The surface this binder covered had two parts: an exposed strand, and beside it a helix with a short loop, rich in aromatic and aliphatic side chains. It belonged to a Tol-Pal system-associated acyl-CoA thioesterase from Gammaproteobacteria, possibly just one domain of the protein. The binder was a nanobody of 114 residues. Nothing here was tested at the bench: structures and effects on binding all came from a model.

Target sequence: MTDNNHLTLPIRVYHEDMDDAGIVYYANYLKFMSRVRSEWLRSLGFDQAASMRDERVTFAVRSVTMDFLRPARLDDLLMVGATLQSFGRASLNFDQEVRLISGELLCRGYVRLACIDVDAFRPRKIPSDFIAKLT

Starting nanobody: QVQLQESGGGLVQAGGSLRLSCAASGSSIRGLWAGWYRQAPGKQREFVAISNEGVILRAGSVKGRFTISRDNAKNTVYLQMNSLEPEDTAVYYCNVKKNSIHYWGQGTQVTVSA

The two are predicted to dock like this:
């Protein structure tokens, strides 16, 4: 498990992603980026539903900053990436990008997740089994 | 149903700073996307920044120079503009999105002289 720090998904822009101006509304990019992070967690064996239900642990968004360069439009095929930049005892920090299939960069985001004890509703240490998969 | 009133615009030299305010009424902005767009002469209205609950979305052109913030108790959203450049000259519009509808203020003029 030595190179598990990156995942990219193709995501097609559908009508439901559009606003009245004919472009993807800026907040809808959060859904694309969240989907990629969820698949990244799944690829490392982290079942979000089971972890919340059984172990009472989840990853929650602590903060997001995104910089938009050009809009996405209906039927664009987006390459949405997530790269784990760093992690701490209770945090995961991602650099995420949205590009057209051509390689043109549409936006970049920095996303900080916190590992949360769902019962105490506060940060807790990331499970050691999960950390082992990052190293 | 949401009324928005901007203030804080004006004339400033390049390199200077301004802070815009937008007071909302008719609805709380808590939990809603709120922020700023701008329109320069002869150009279409363009996105500047919006925020909601610890998420900040901004145009790459204002990264490091503009900071969006809000005070939900005062039902007000702010835009702190630093290191202003002549190309930042525009009418700045406050925007709130509620129930898939965009609400707009009247705009406040920002003019940056060389």
């Amino acid at each position: 498990m030595t190179d598990n720090n990156h995942l990219t998904l193709p995501i097609r822009v559908y009508h439901e992603d559009m606003d009245d101006a004919g472009i993807v509304y800026y907040a809808n990019y959060l859904k694309f980026m969240s989907r990629v992070r969820s698949e990244w967690l799944r690829s490392l064996g982290f079942d979000q539903a089971a972890s919340m239900r059984d172990e009472r642990v989840t990853f929650a968004v602590r903060s997001v900053t995104m910089d938009f360069l050009r809009p996405a439009r209906l039927d664009d095929l987006l390459m949405v990436g997530a790269t784990l930049q760093s992690f701490g005892r209770a945090s995961l920090n991602f650099d995420q990008e949205v590009r057209l299939i051509s390689g043109e960069l549409l936006c970049r985001g920095y996303v900080r997740l916190a590992c949360i004890d769902v019962d105490a509703f506060r940060p807790r240490k990331i499970p050691s089994d999960f950390i082992a998969k990052l190293t | 149903q949401v009324q928005l009133q901007e203030s804080g615009g004006g004339l400033v030299q390049a390199g200077g700073s301004l802070r815009l305010s937008c007071a909302a009424s008719g609805s709380s902005i808590r939990g809603l996307w709120a922020g700023w767009y701008r329109q320069a002469p002869g150009k279409q209205r363009e996105f500047v920044a919006i925020s909601n609950e610890g998420v900040i979305l901004r145009a790459g052109s204002v990264k490091g120079r503009f900071t969006i913030s809000r005070d939900n108790a005062k039902n007000t959203v702010y835009l702190q503009m630093n290191s202003l450049e002549p190309e930042d000259t525009a009418v700045y519009y406050c925007n709130v999105k509620k129930n898939s509808i965009h609400y707009w203020g009247q705009g406040t003029q920002v003019t940056v002289s060389a």

Residues are numbered sequentially along each chain, without an antibody scheme. At the start, the nanobody's CDR2 and the framework just after it ran along target V64 to F68, joined by backbone hydrogen bonds, while CDR1 and CDR3 reached toward target Y25, A27 and L30. Each trial made one mutation in the baseline, the best design up to that point, and was compared with it.

The first trial was R58K, in CDR2. The arginine lay against target D67 and formed a salt bridge with it, while its backbone hydrogen-bonded to target M66 and F68. With lysine there, the target was predicted to find the nanobody a far looser partner. The model could not place the variant reliably. Since lysine is also positive, charge alone seemed insufficient; arginine's reach and its flat guanidinium group may have mattered.

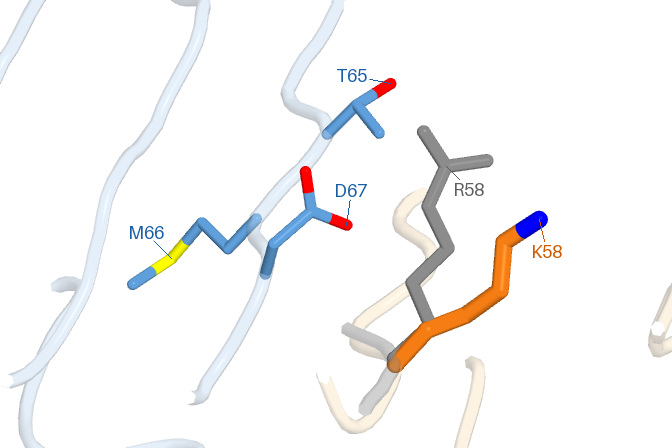
R58K beside target T65, M66 and D67, with the old side chain in gray, the new one in orange and target residues in blue. Dashes in these pictures mark polar contacts in a single prediction; the discussion ignores those that don't recur across predictions.

Trial 2 made V55I, also in CDR2, where the valine rested against target L30 and V64. When isoleucine was introduced, predicted binding held steady. It touched the same residues, so the extra methyl group apparently fitted without adding anything useful. The baseline kept valine.

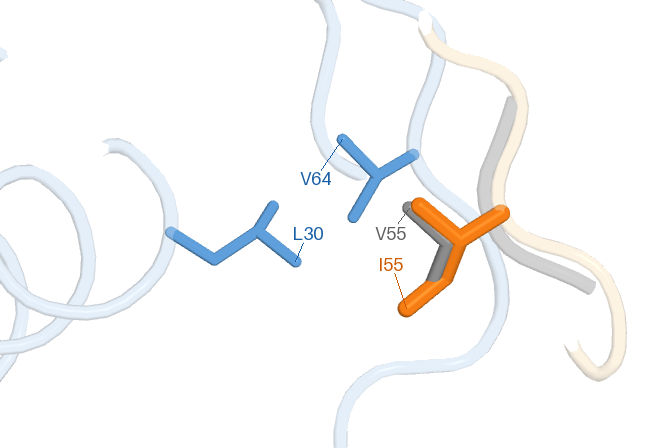
V55I with target L30 and V64.

Trial 3 was G31N, at a CDR1 glycine with no lasting contact with the target. The variant's predicted affinity stayed about level with the baseline. Asparagine found no partner either, which probably explained the indifference, and it was not retained.

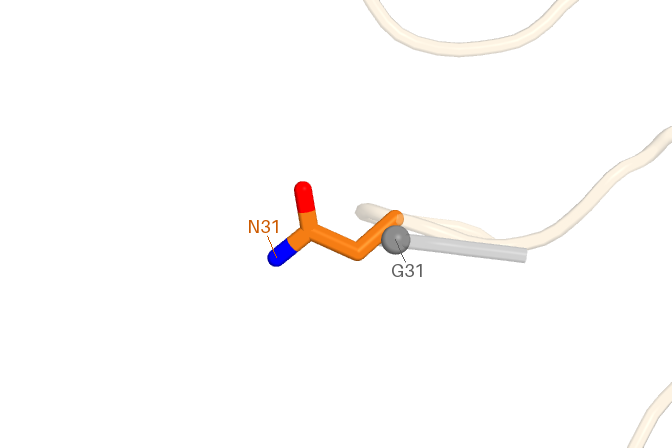
G31N, with no target residue near enough to draw.

In trial 4, L57Y replaced a CDR2 leucine nestled among Y26 and A27 of the target's helix and M66 and F68 of its strand. With tyrosine engineered in, the target was expected to hold the nanobody much more loosely. No dependable bound arrangement emerged. A long, rigid ring tipped with a hydroxyl was plausibly a poor match for this enclosed, greasy space.

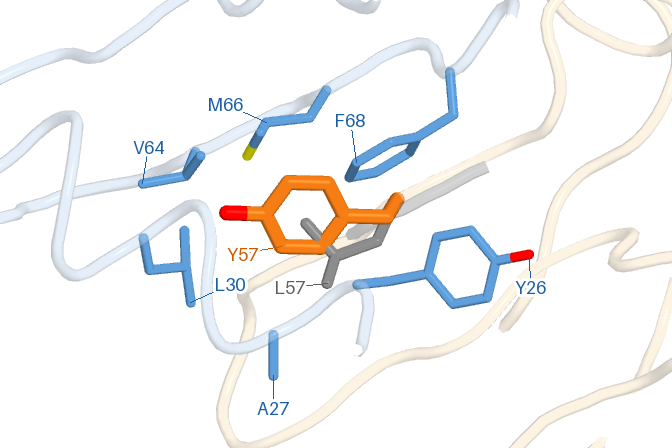
L57Y laid onto the earlier design's pose, among target Y26, A27, L30, V64, M66 and F68.

Trial 5, R58W, returned to the arginine that paired with target D67. On introducing tryptophan, computed binding declined steeply, and the variant's position on the target was uncertain. An indole offers a broad surface but no positive charge, so it could not have replaced the salt bridge.

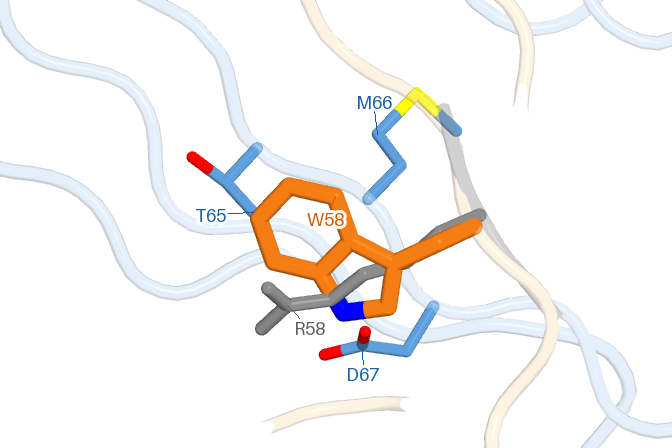
R58W laid onto the earlier design's pose, near target T65, M66 and D67.

Trial 6 made I56L in CDR2. The isoleucine had engaged the target through its backbone, hydrogen-bonding to V64 and M66. The variant's predicted affinity rose above the baseline, and I56L was carried forward. Leucine preserved those bonds and also leaned against target T65. The two side chains are isomers, but leucine branches one carbon farther out, which likely brought its bulk within reach of the threonine.

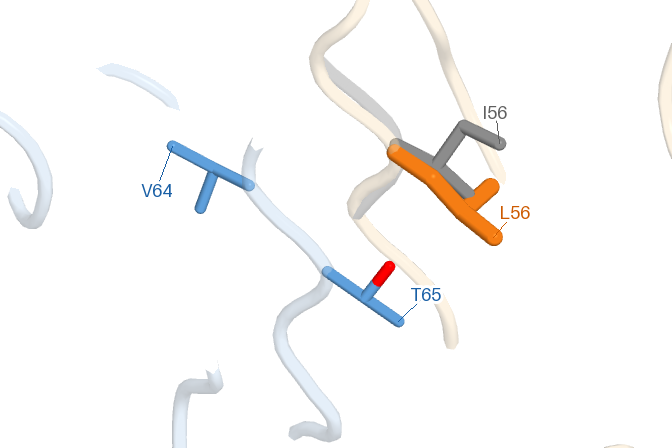
I56L with target V64 and T65.

Trial 7 applied V55I to this new baseline, in which the valine still met target L30 and V64. The model suggested that the target would find it an essentially unchanged partner. Isoleucine again made the same contacts as valine, so the new leucine next door did not seem to alter what this position accepted. Valine stayed.

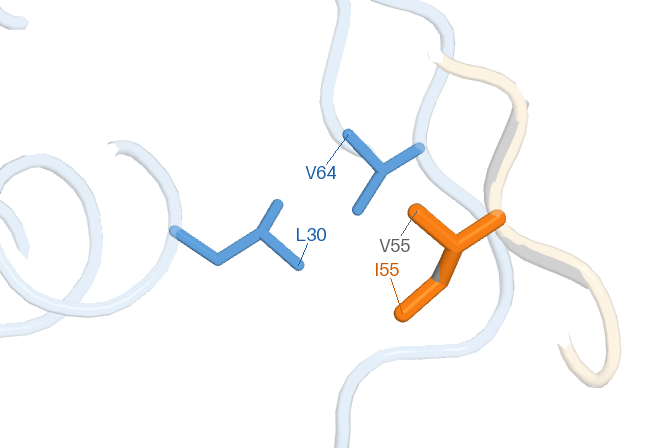
V55I in the I56L background, with target L30 and V64.

Trial 8 was I101V, at a CDR3 isoleucine that did not consistently touch the target. When it was shortened to valine, modelled binding remained about the same. Valine also stayed clear of the target, so the lost methyl group presumably had no role at the interface. The baseline was left as it was.

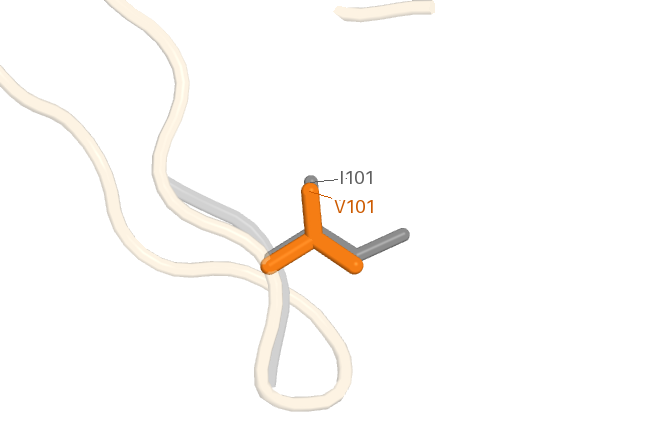
I101V, with no target residue within drawing range.

In trial 9, W33F changed a CDR1 tryptophan that sat against A27 and L30 on the target's helix. The variant's computed affinity climbed above the baseline, and W33F joined I56L in the design. Phenylalanine kept the contact with A27 but gave up L30, so the contacts alone did not explain the gain. Perhaps the smaller ring let the surrounding interface settle more comfortably.

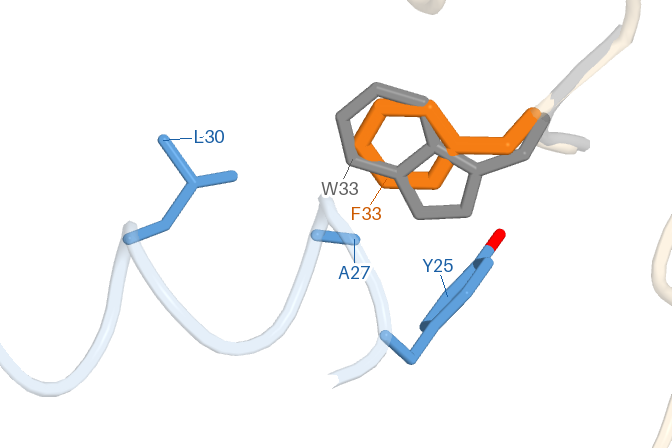
W33F with target Y25, A27 and L30.

Trial 10 made R58V, at the arginine still salt-bridged to target D67 and backbone-bonded to M66 and F68. With valine built in, the target was predicted to find a much weaker partner, and the model gave no trustworthy complex. Valine generally suits strands, but it is short and uncharged. Offering a strand-friendly backbone apparently could not make up for losing the arginine side chain.

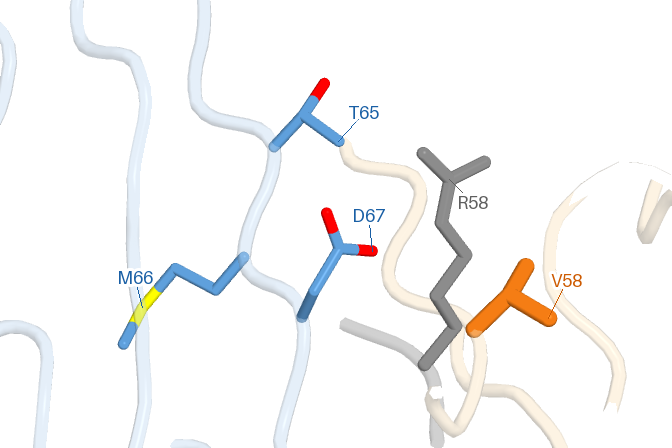
R58V laid onto the earlier design's pose, near target T65, M66 and D67.

Trial 11 was E53D, at a CDR2 glutamate that had no steady partner on the target. When aspartate took its place, predicted binding barely moved. The shorter acid kept the charge and likewise made no stable contact, so there was probably little to gain or lose. It was not adopted.

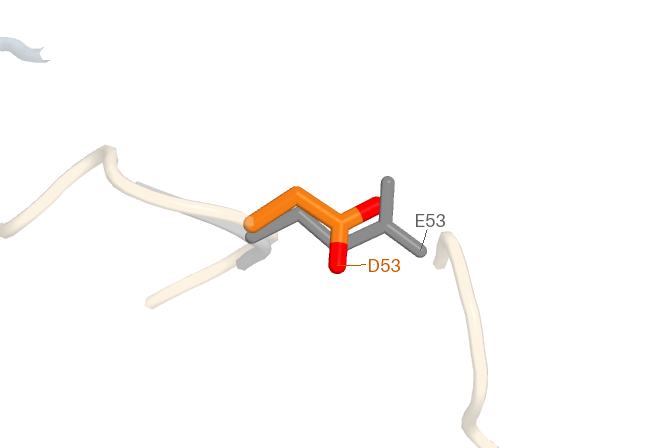
E53D, with no target residue close enough to show.

Trial 12, L57F, revisited the leucine surrounded by target Y26, A27, M66 and F68. The variant's predicted affinity sank far below the baseline. Yet phenylalanine kept all those neighbors and added target L30, while nanobody I50 gained a contact with target Y26. Touching more residues need not mean fitting better. Since tyrosine had also fared badly, the likely trouble was the aromatic ring's size and shape, more than any hydroxyl.

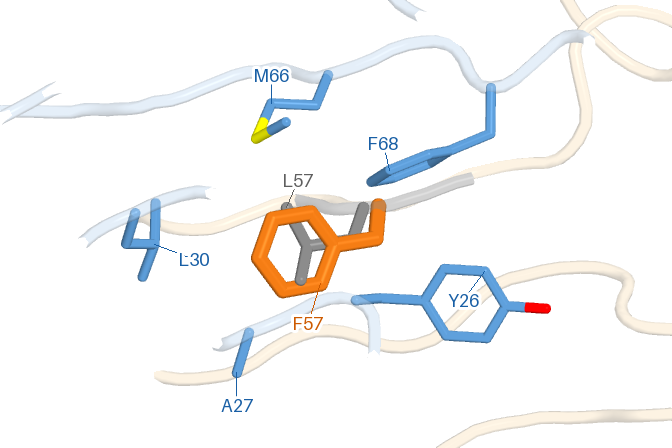
L57F among target Y26, A27, L30, M66 and F68.

Trial 13 made V55L, at the valine lying against target L30 and V64. With leucine engineered in, the target was expected to find the nanobody a far looser partner, and no convincing placement was obtained. Size could hardly be the reason, because the equally large isoleucine had been tolerated. Valine and isoleucine both branch at the beta carbon, which may have supported the extended backbone here or fitted the available space better.

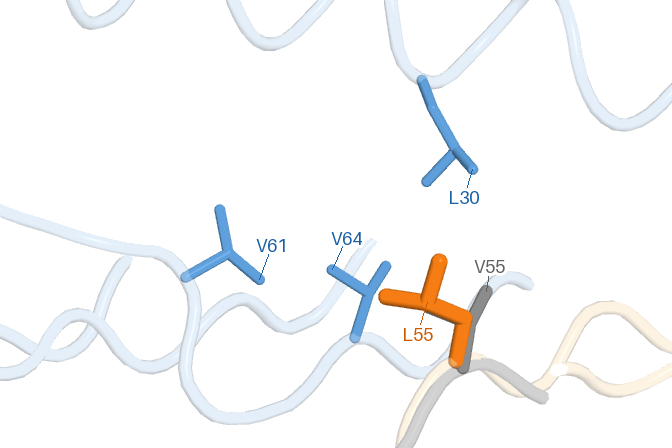
V55L with target L30, V61 and V64.

Trial 14 was H102I, in CDR3. In the current baseline, this histidine lay against target Y25 and also hydrogen-bonded to D19 in a target loop. When isoleucine was introduced, computed binding fell sharply. The Y25 contact survived, but the hydrogen bond was gone. Elsewhere, nanobody F33 picked up target L30 and nanobody F47 picked up target F68, evidently without compensating. Losing the polar link to D19 was the likeliest cost.

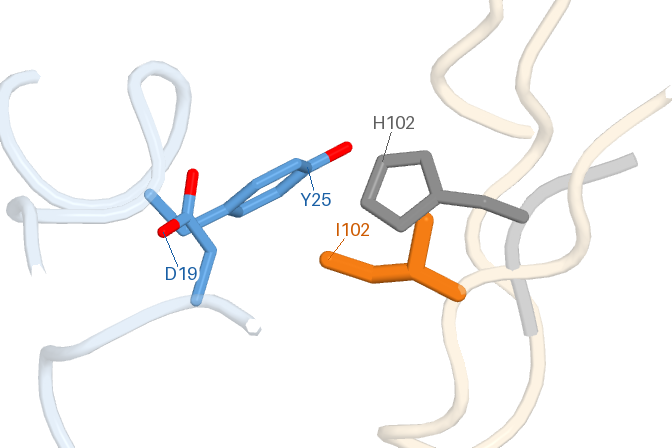
H102I with target D19 and Y25.

Trial 15 put H102W at the same histidine, the partner of target D19 and Y25. This variant's modelled affinity dropped well below the baseline, by a large margin. Tryptophan touched both residues, and nanobody F33 again reached target L30, but no hydrogen bond to D19 formed. Indole does carry an NH donor, though the larger ring presumably could not aim it suitably. Both replacements thus pointed to the value of that bond.

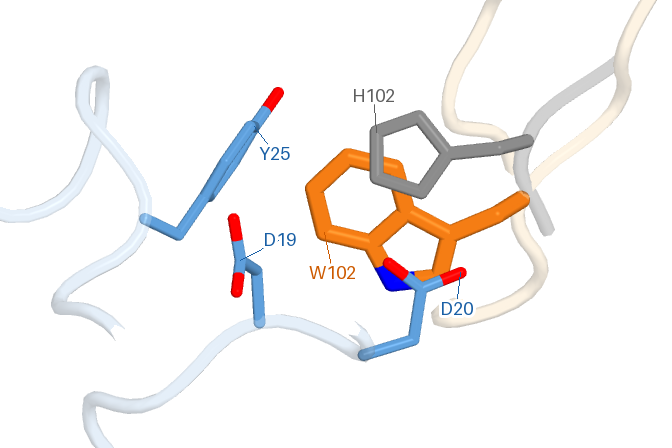
H102W with target D19, D20 and Y25.

Trial 16 was R58H, at the arginine that bridged to target D67 from within the paired strand. With histidine in place, the target was predicted to bind the nanobody far more weakly, and the model could not settle on a complex. Histidine is shorter and mostly neutral at physiological pH. Like lysine, tryptophan and valine, it lacked arginine's combination of length, charge and a forked hydrogen-bonding tip.

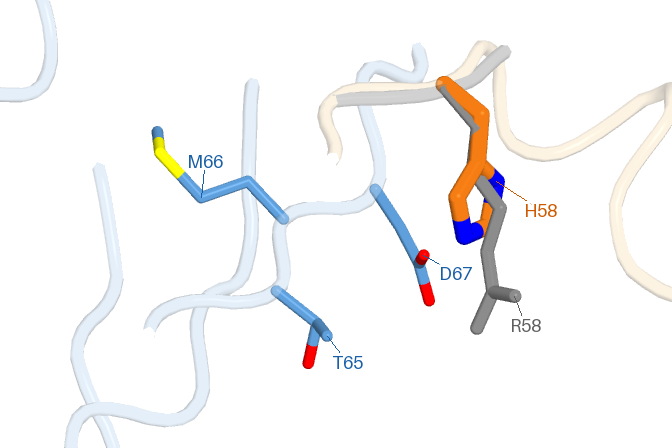
R58H near target T65, M66 and D67.

The best design overall carried W33F+I56L. It was predicted to bind far better than the starting nanobody, although its modelled interface was only moderately confident.

Final nanobody: QVQLQESGGGLVQAGGSLRLSCAASGSSIRGLFAGWYRQAPGKQREFVAISNEGVLLRAGSVKGRFTISRDNAKNTVYLQMNSLEPEDTAVYYCNVKKNSIHYWGQGTQVTVSA

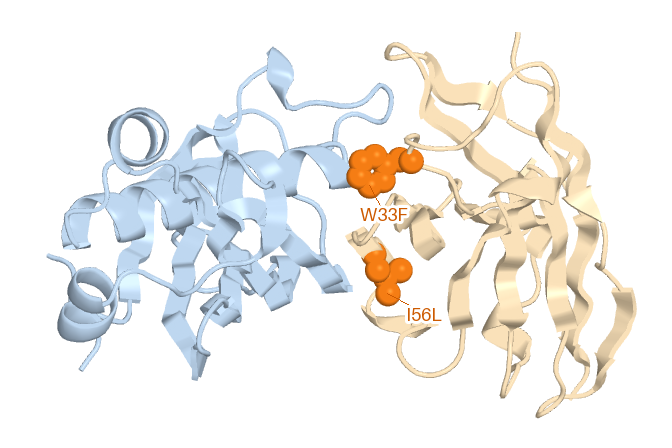
The whole final complex, with the target in pale blue, the nanobody in pale orange and the side chains changed by W33F+I56L as orange spheres.

For this target, the predictions favored a binder that extended the exposed strand. Nanobody G54, L56, R58 and G60 supplied backbone hydrogen bonds along target V64, M66 and F68. On that scaffold, the preferred side chains were a beta-branched valine or isoleucine at 55 against target L30 and V64, leucine at 56 to reach T65, leucine at 57 between helix and strand, and arginine at 58 for D67. Away from the strand, the predictions favored phenylalanine over tryptophan at 33, beside target A27, and histidine at 102, where it could both bond to D19 and rest against Y25. Nanobody K63 also paired with target D67, F47 met Y26, and I50 and K97 met Y25, but these positions were never varied.

The predictions argued against aromatic rings at nanobody position 57, leucine at 55, giving up the arginine at 58 even for lysine, and trading the hydrogen bond at 102 for hydrophobic bulk. The mutations at 31, 53 and 101, which had no steady hold on the target, made little computed difference. Within the interface, the model favored a close match of shape and polar partners over simply touching more of the target.